A helical minibinder against an RNA-binding S4 domain-containing protein

The surface covered by the binder is a patch of strands and loops on an RNA-binding S4 domain-containing protein from a Pseudomonadota bacterium. The loops present mostly aromatic and aliphatic side chains, while the strands carry several arginines. The binder is a 73-residue miniprotein that meets this patch with two helices. All structures and outcomes described here are predictions from a modelled interface, not measurements.

The target sequence is: MIKERWLLNLDEKKLTVEVLTDYLTNAGTIKLNGEVIKAWEGSIWSGLPEPFEIAGHPAILTRRSLALNRHDLLIDGEKVSKKR

The starting binder sequence is: SGEDAAKQPFFVIGMRKILKDFFDYMEENGKPADQDEVLDLLEEGENAFNRGEDPVTVLARSIAKLAEYAAAQ

Backbone model:
């Protein structure tokens, strides 16, 4: 599994978002503070979740790297910096 | 178009496989591996492939980078 993590500060609350995706497919899950809030199936070429919400804020996961299965997280239309 | 269309699946599958095998190796040998550092290390290779570099060359270079990373741990 490829794991990606973002630390958010939304409405003065600290939230941890984790995206876990399969190495070979783009199937994955999104966890908010350890709780799964979204899951999707995929193939090597496709597999992104539909737009969703994190603590009431509009959220979108976009693909940054197909070969490395990396993503960008957008909250309220703005890209979030990775924890690392 | 047909042969160029085949290079992307070969490259993507190859990169994901060497990553999986690398992390399995590091875990089996008790060696620390920061996933973000490793993915950052390989991102240049994906950029090179997207600019037209030969996928076999990029995969070989990526394997060499992973070997150096493992030796430093």
């Amino acid at each position: 599994m490829i794991k990606e993590r973002w630390l958010l500060n939304l409405d003065e609350k600290k939230l941890t978002v984790e995206v876990l995706t399969d190495y070979l497919t783009n199937a994955g899950t999104i966890k908010l503070n350890g709780e799964v809030i979204k899951a999707w199936e995929g193939s090597i070429w496709s597999g992104l979740p539909e737009p969703f919400e994190i603590a009431g804020h509009p959220a979108i996961l976009t693909r940054r790297s197909l070969a490395l299965n990396r993503h960008d997280l957008l909250i309220d239309g703005e890209k979030v910096s990775k924890k690392r | 178009s047909g042969e160029d269309a085949a290079k992307q699946p070969f490259f993507v599958i190859g990169m994901r496989k060497i990553l999986k095998d690398f992390f399995d190796y590091m875990e089996e040998n008790g060696k620390p591996a920061d996933q973000d550092e490793v993915l950052d290390l390989l991102e240049e290779g994906e950029n090179a492939f997207n600019r037209g570099e030969d996928p076999v060359t990029v995969l070989a270079r990526s394997i060499a980078k992973l070997a150096e990373y493992a030796a430093a741990q």

On the binder's first helix, Pro9, Phe11, Val12, Ile13 and Met15 cover the target's Ile44, Trp45, Leu66 and Ala67, and Arg16 hydrogen-bonds to the target backbone. The second helix turns Asp36, Asp40, Glu43 and Glu46 toward the target segment from Arg64 to Arg70. Each variant is compared with the parent sequence, meaning the best design so far, and its changes are carried forward only if it ranks higher.

The variant K20L/D40S ranks far worse than the starting design. In the parent sequence, Lys20 lies against the target's Tyr23 and Asp40 forms a salt bridge with the target's Arg70. The variant cannot be placed on the target with confidence, so its contacts are unknown. Loss of the charge pair is a plausible cause, but the two changes cannot be separated.

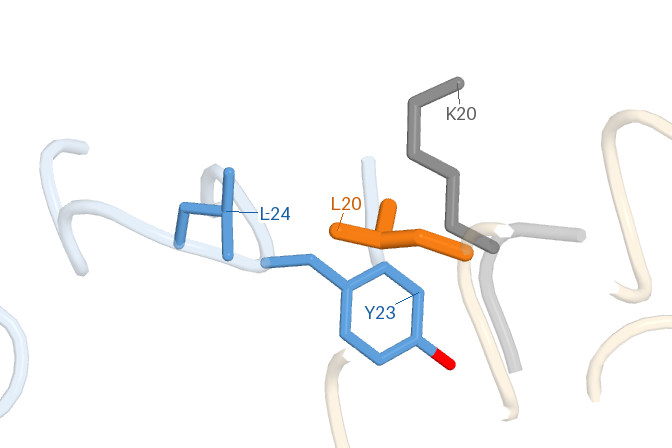
The binder change K20L beside target Tyr23 and Leu24, with the old side chain in gray, the new one in orange and target residues in blue. Each close-up shows one of several predicted models, with close polar atoms joined by dashes; the description keeps to bonds found in a majority of the models.

With Q8L, the ranking is essentially unchanged. Binder Gln8 only grazes the target's Trp45 and Leu66, and leucine likewise only brushes Trp45. Packing of binder Val12 on target Ile44 and of binder Arg16 on target Asn69 disappears without evident cost.

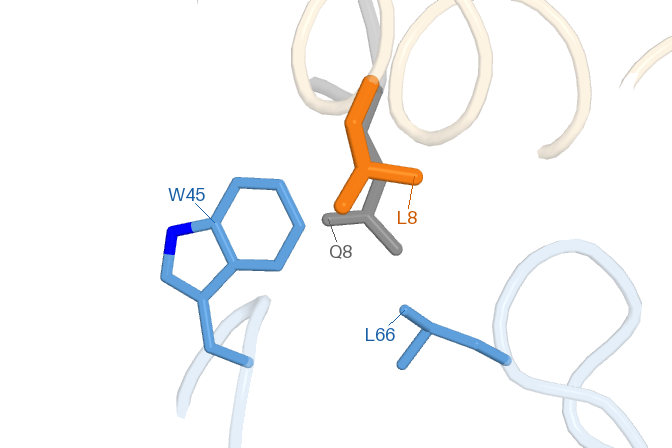
Q8L on the binder, with target Trp45 and Leu66.

D40E comes out behind in the prediction. Glutamate keeps the charge of Asp40 but adds a methylene, and it no longer pairs with the target's Arg70. Binder Asp36 also loses its bridge to that arginine, and binder Glu46 its hydrogen bond to the backbone of target Leu66. The reach of the acid seems to matter here, since charge alone does not preserve the pairing.

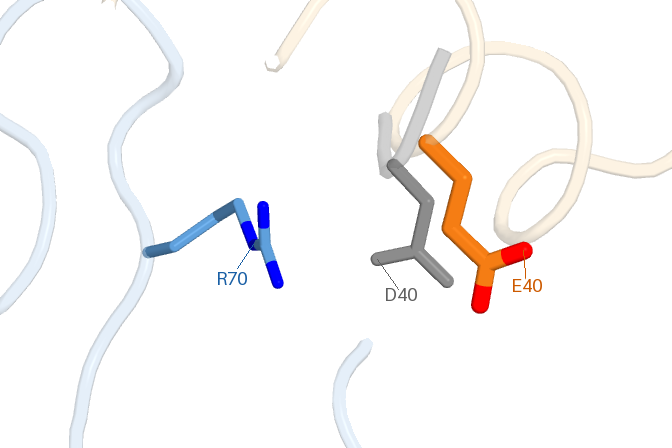
D40E on the binder, with target Arg70.

L19T ranks better and becomes the parent sequence. Leu19, on the first helix, rests on the target's Leu68, whereas the smaller threonine rests on the target's Tyr23. Binder Arg16 and Gln35 gain hydrogen bonds to the backbone of target Ile44 and Met1 respectively, and binder Leu39 trades target Leu68 for Ile2. Binder Val12 and Arg16 give up packing on target Ile44 and Asn69. The benefit may come from this resettling of both helices as much as from the threonine's own contact.

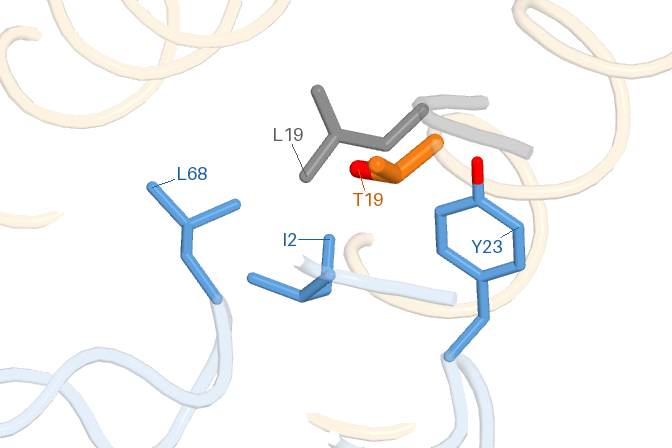
L19T on the binder, with target Ile2, Tyr23 and Leu68.

E46Q ranks lower than this new parent sequence. Binder Glu46 packs against target Ser65 and Ala67 and hydrogen-bonds to Ser65 and to the backbone of Leu66 and Ala67. Glutamine keeps the bonds to Ser65 and Ala67 but loses the rest, and the links from binder Glu43 to target Arg64 and from binder Gln35 to target Met1 also go. A carboxylate accepts hydrogen bonds on both oxygens, which probably suits this stretch of backbone better than an amide does.

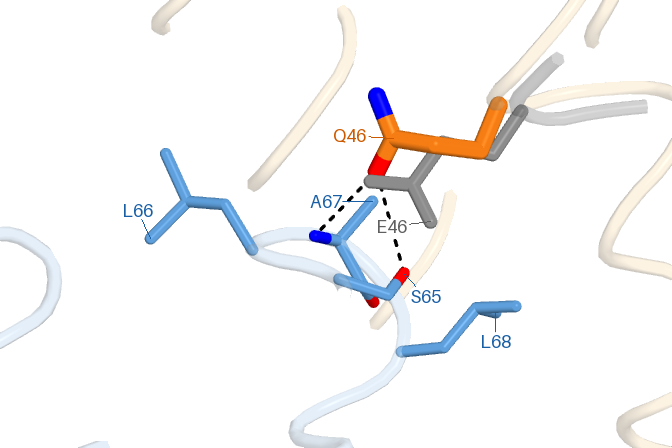
E46Q on the binder, with target Ser65, Leu66, Ala67 and Leu68.

K20M leaves the ranking about where it was. Binder Lys20 now lies across the target's Tyr23 and Leu24, and methionine does the same. This suggests that the position uses the long hydrocarbon stem of lysine and has little need of its charge.

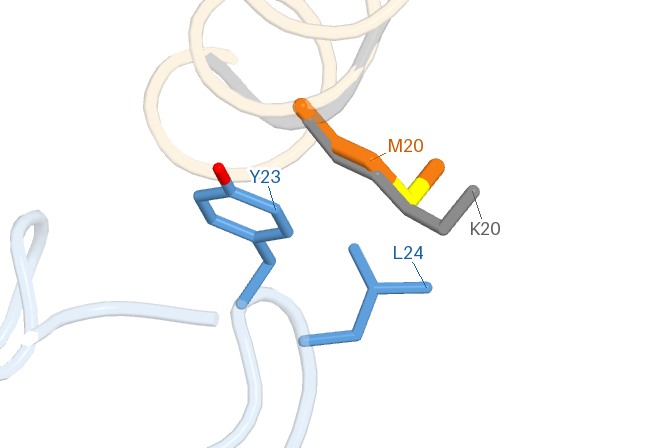
K20M on the binder, with target Tyr23 and Leu24.

Q8L, made this time alongside Thr19, ranks level with the parent sequence. The glutamine scarcely reaches the target's Leu66, while the leucine settles against the target's Trp45. An added hydrophobic contact at this edge of the interface thus brings no clear predicted gain.

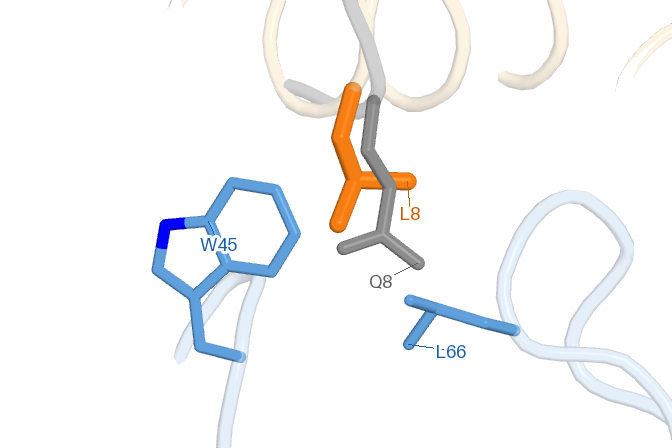
Q8L on the binder, shown near target Trp45 and Leu66.

For K17I/K20M, the prediction shows no real difference. Binder position 17 makes only glancing contact with the target's Leu24, whether it is lysine or isoleucine, and Met20 again reproduces the packing of lysine on target Tyr23 and Leu24.

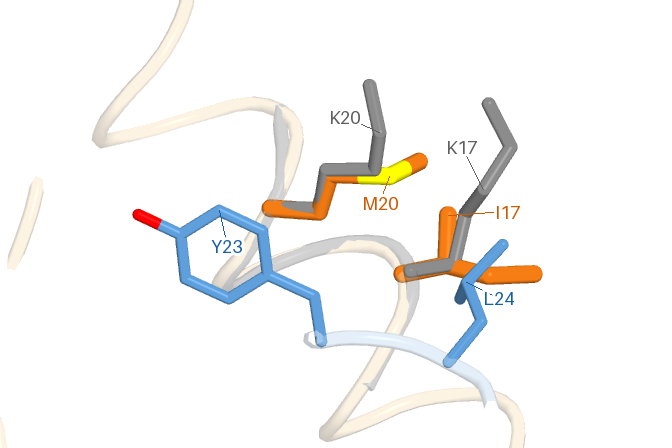
K17I and K20M on the binder, with target Tyr23 and Leu24.

E46S ranks worse. Serine hardly reaches the target's Ser65 and Ala67, and the hydrogen bonds made by Glu46 are gone. Taken with the glutamine variant, this implies that polarity is not enough, and that the site favors both the length and the carboxylate of glutamate.

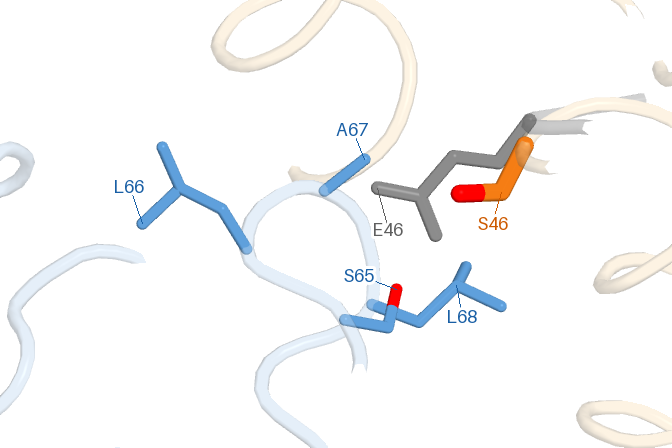
E46S on the binder, with the target segment from Ser65 to Leu68.

P9A comes out neither ahead nor behind. Proline and alanine both sit against the target's Trp45 from the early part of the first helix, so a small nonpolar side chain appears sufficient, with or without the ring.

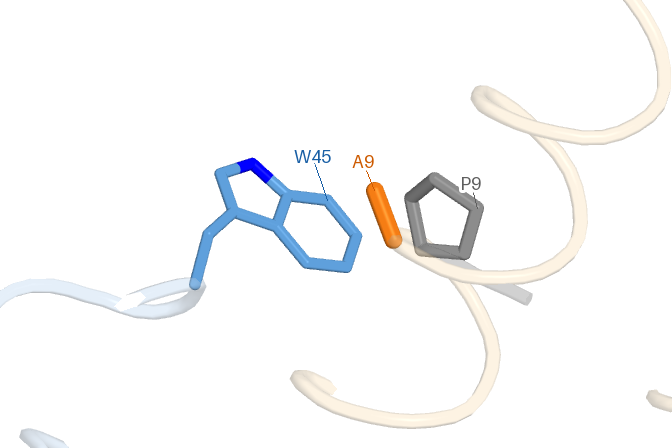
P9A on the binder, with target Trp45.

D34N/E43F comes out far behind in the prediction. Position 34 lies in a binder loop and has no stable contact with the target in either form. Binder Glu43 bridges the target's Arg64 and Arg70 and touches Leu68, whereas phenylalanine packs against Ser65 and Leu68 and cannot pair with either arginine. Binder Gln8 gains contact with target Trp45, and binder Leu39 leaves target Ile2. The lost salt bridges are the likeliest explanation, although E43F is not tested alone.

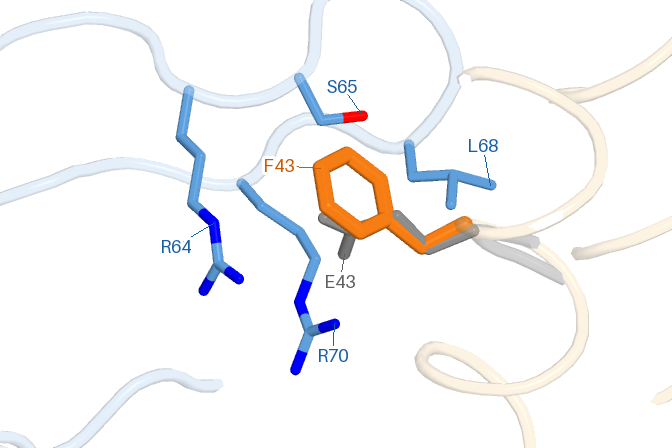
E43F on the binder, with target Arg64, Ser65, Leu68 and Arg70.

L39W ranks far lower. Leu39, on the second helix, fits against the target's Ile2 and Arg70, and tryptophan keeps these partners while adding Leu68. However, binder Gln35 comes off target Ile2, and binder Arg16 loses its bonds to the backbone of target Leu24 and Ile44. New contacts from Arg16 to target Thr25 and Asn69, and from binder Val12 to target Ile44, do not compensate. The bulky ring probably shifts the seating of the whole binder.

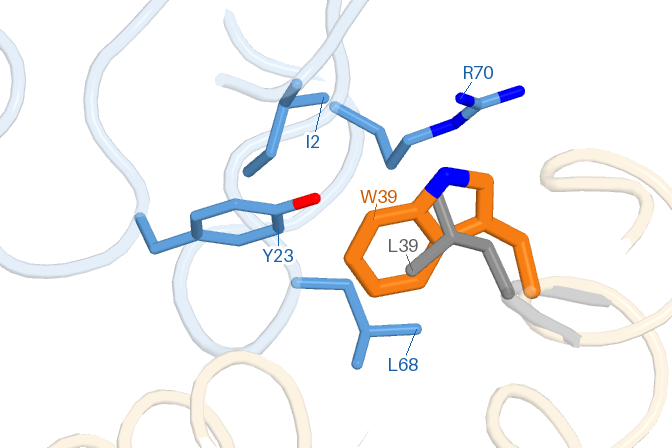
L39W on the binder, with target Ile2, Tyr23, Leu68 and Arg70.

The pair D40E/E46R ranks far worse. In the parent sequence, Asp40 pairs with the target's Arg70 and Arg84, and Glu46 holds the target from Ser65 to Ala67. No reliable arrangement of the complex emerges for the variant. D40E was already unfavorable in the starting design, and arginine at position 46 plausibly adds to the cost by replacing a hydrogen-bond acceptor with a positively charged donor near a basic surface.

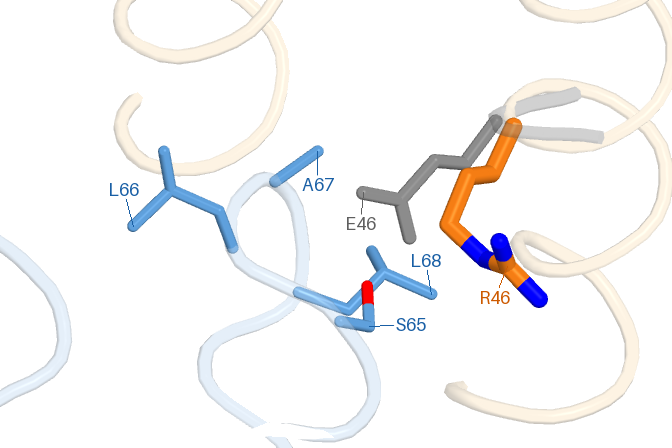
E46R on the binder, with target Ser65, Leu66, Ala67 and Leu68.

With I13L/E43V, the design ranks lower. Binder Ile13 touches the target's Ile44 and Trp45, but leucine retains only Ile44. Valine at position 43 forfeits the salt bridges to target Arg64 and Arg70 and only skims Leu68 and Arg70. Binder Phe11 and Gln35 lose target Ala67 and Met1 respectively, while binder Gln8 gains target Trp45. The result again fits a need for an acid at position 43, though I13L may contribute.

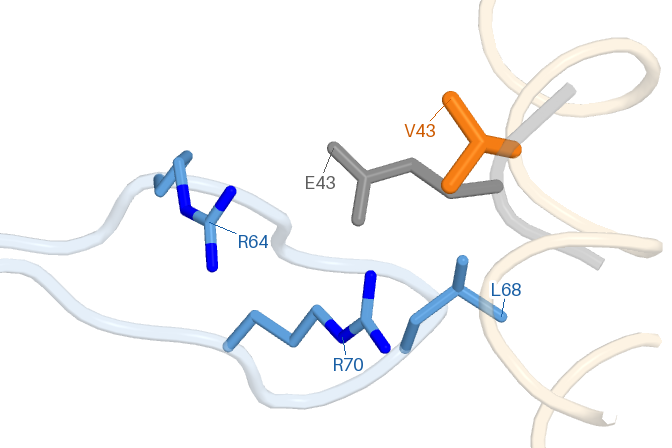
E43V on the binder, with target Arg64, Leu68 and Arg70.

F11S/Q35R falls far behind in the prediction. In the parent sequence, Phe11 covers the target's Ala67, and Gln35 lies on the target's Ile2 while hydrogen-bonding to the backbone of Met1 and Lys3. The variant's position on the target is too uncertain to interpret. Loss of the aromatic cover, disruption of the backbone bonds, or both could be responsible.

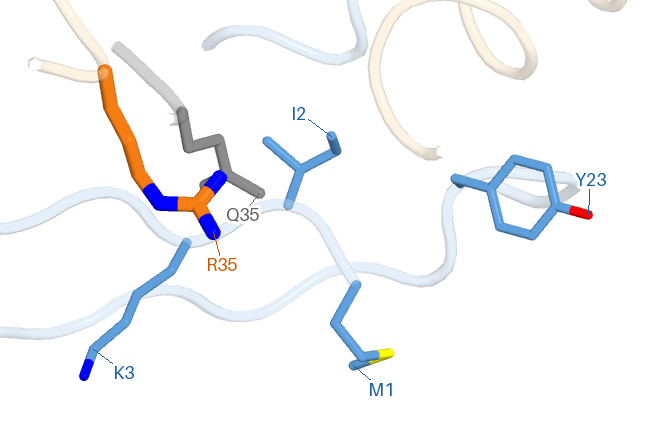
Q35R on the binder, with target Met1, Ile2, Lys3 and Tyr23.

L39Q ranks worse than the parent sequence. Glutamine stays against the target's Arg70 and forms hydrogen bonds to it and to the backbone of Leu68, but it gives up the leucine's packing on Ile2. Binder Arg16 and Gln35 lose their bonds to the backbone of target Ile44 and Met1, although Arg16 regains packing on target Asn69. New polar bonds apparently do not replace a well-fitted nonpolar side chain here.

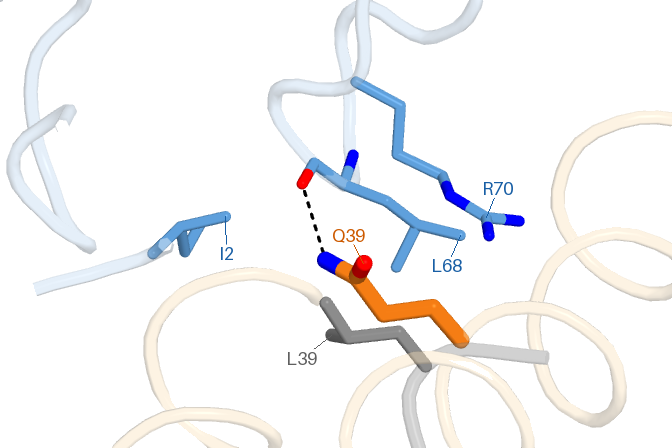
L39Q on the binder, with target Ile2, Leu68 and Arg70.

The prediction places K20V/D34E behind. Binder Val20 still touches the target's Tyr23 and Leu24, and the loop residue at position 34 still has no lasting contact, but binder Leu39 loses target Ile2. Valine is short and a poor helix former, which might matter, yet the contacts do not show which change is responsible.

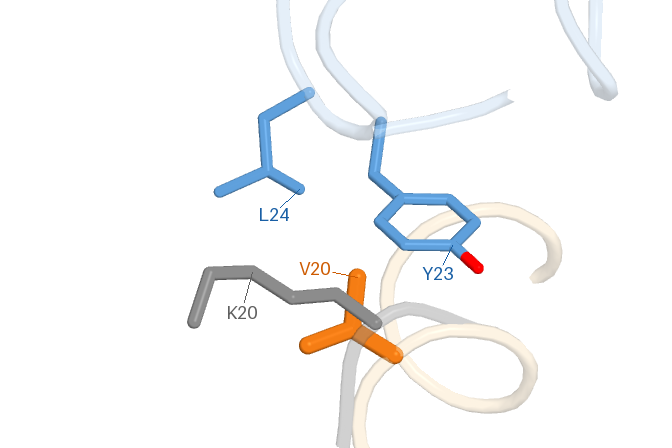
K20V on the binder, with target Tyr23 and Leu24.

K17I/L41M comes out ahead in the prediction, and both changes are kept. Binder Ile17, like the lysine before it, only brushes the target's Leu24, and position 41 on the second helix has no stable target contact as leucine or methionine. The contacts therefore do not explain the gain. K17I made no difference when paired with K20M, which hints at a role for Met41, but neither change is tested alone.

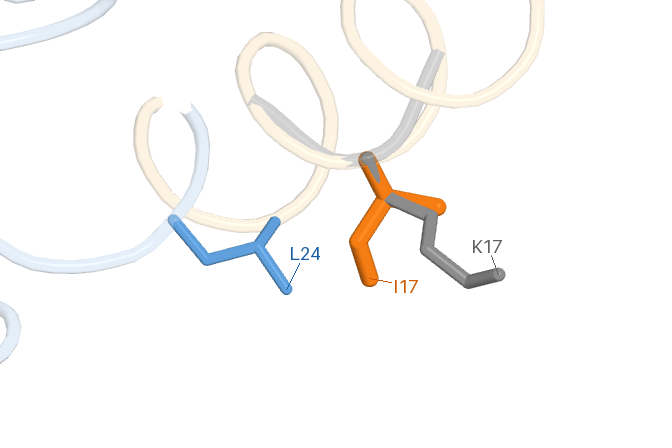
K17I on the binder, with target Leu24.

The best design overall carries K17I/L19T/L41M. It ranks far better than the starting design, and its interface is predicted with confidence.

Its sequence is: SGEDAAKQPFFVIGMRIITKDFFDYMEENGKPADQDEVLDMLEEGENAFNRGEDPVTVLARSIAKLAEYAAAQ

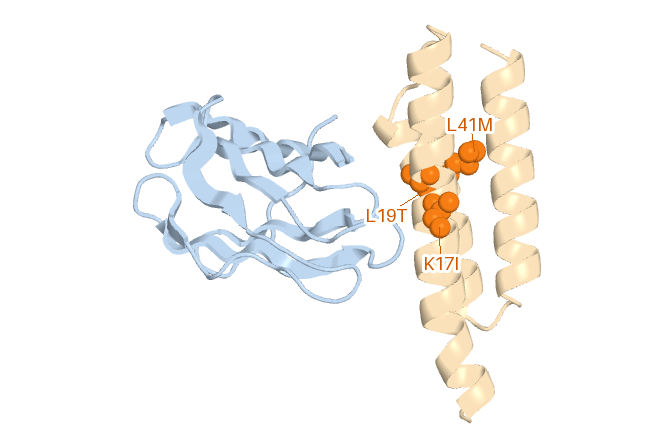
The final complex, with the target in pale blue, the binder in pale orange and the side chains changed by K17I/L19T/L41M as orange spheres.

The predictions favor a binder whose second helix meets the target's arginines with precisely placed acids. Asp36 and Asp40 pair with target Arg70, Glu43 spans target Arg64 and Arg70, and Glu46 hydrogen-bonds to target Ser65 and the backbone that follows it. Single changes support aspartate over glutamate at position 40 and glutamate over glutamine or serine at position 46, whereas the case for Glu43 rests on paired changes. Position 39 favors a medium-sized nonpolar side chain against target Ile2, beside the bonds from binder Gln35 to the target's N-terminal backbone.

On the first helix, the favored design keeps nonpolar side chains over target Trp45, Leu66 and Ala67, with Arg16 hydrogen-bonded into the target's loops. Threonine ranks above leucine at position 19, and a long side chain, lysine or methionine, serves at position 20. Binder positions 8 and 9 tolerate leucine and alanine respectively, and Ile17 with Met41 is favored as a pair for reasons the interface does not reveal. The predictions argue against removing or reversing the charges of the interface acids, lengthening Asp40, placing a bulky or polar residue at position 39, and replacing Phe11 and Gln35 together.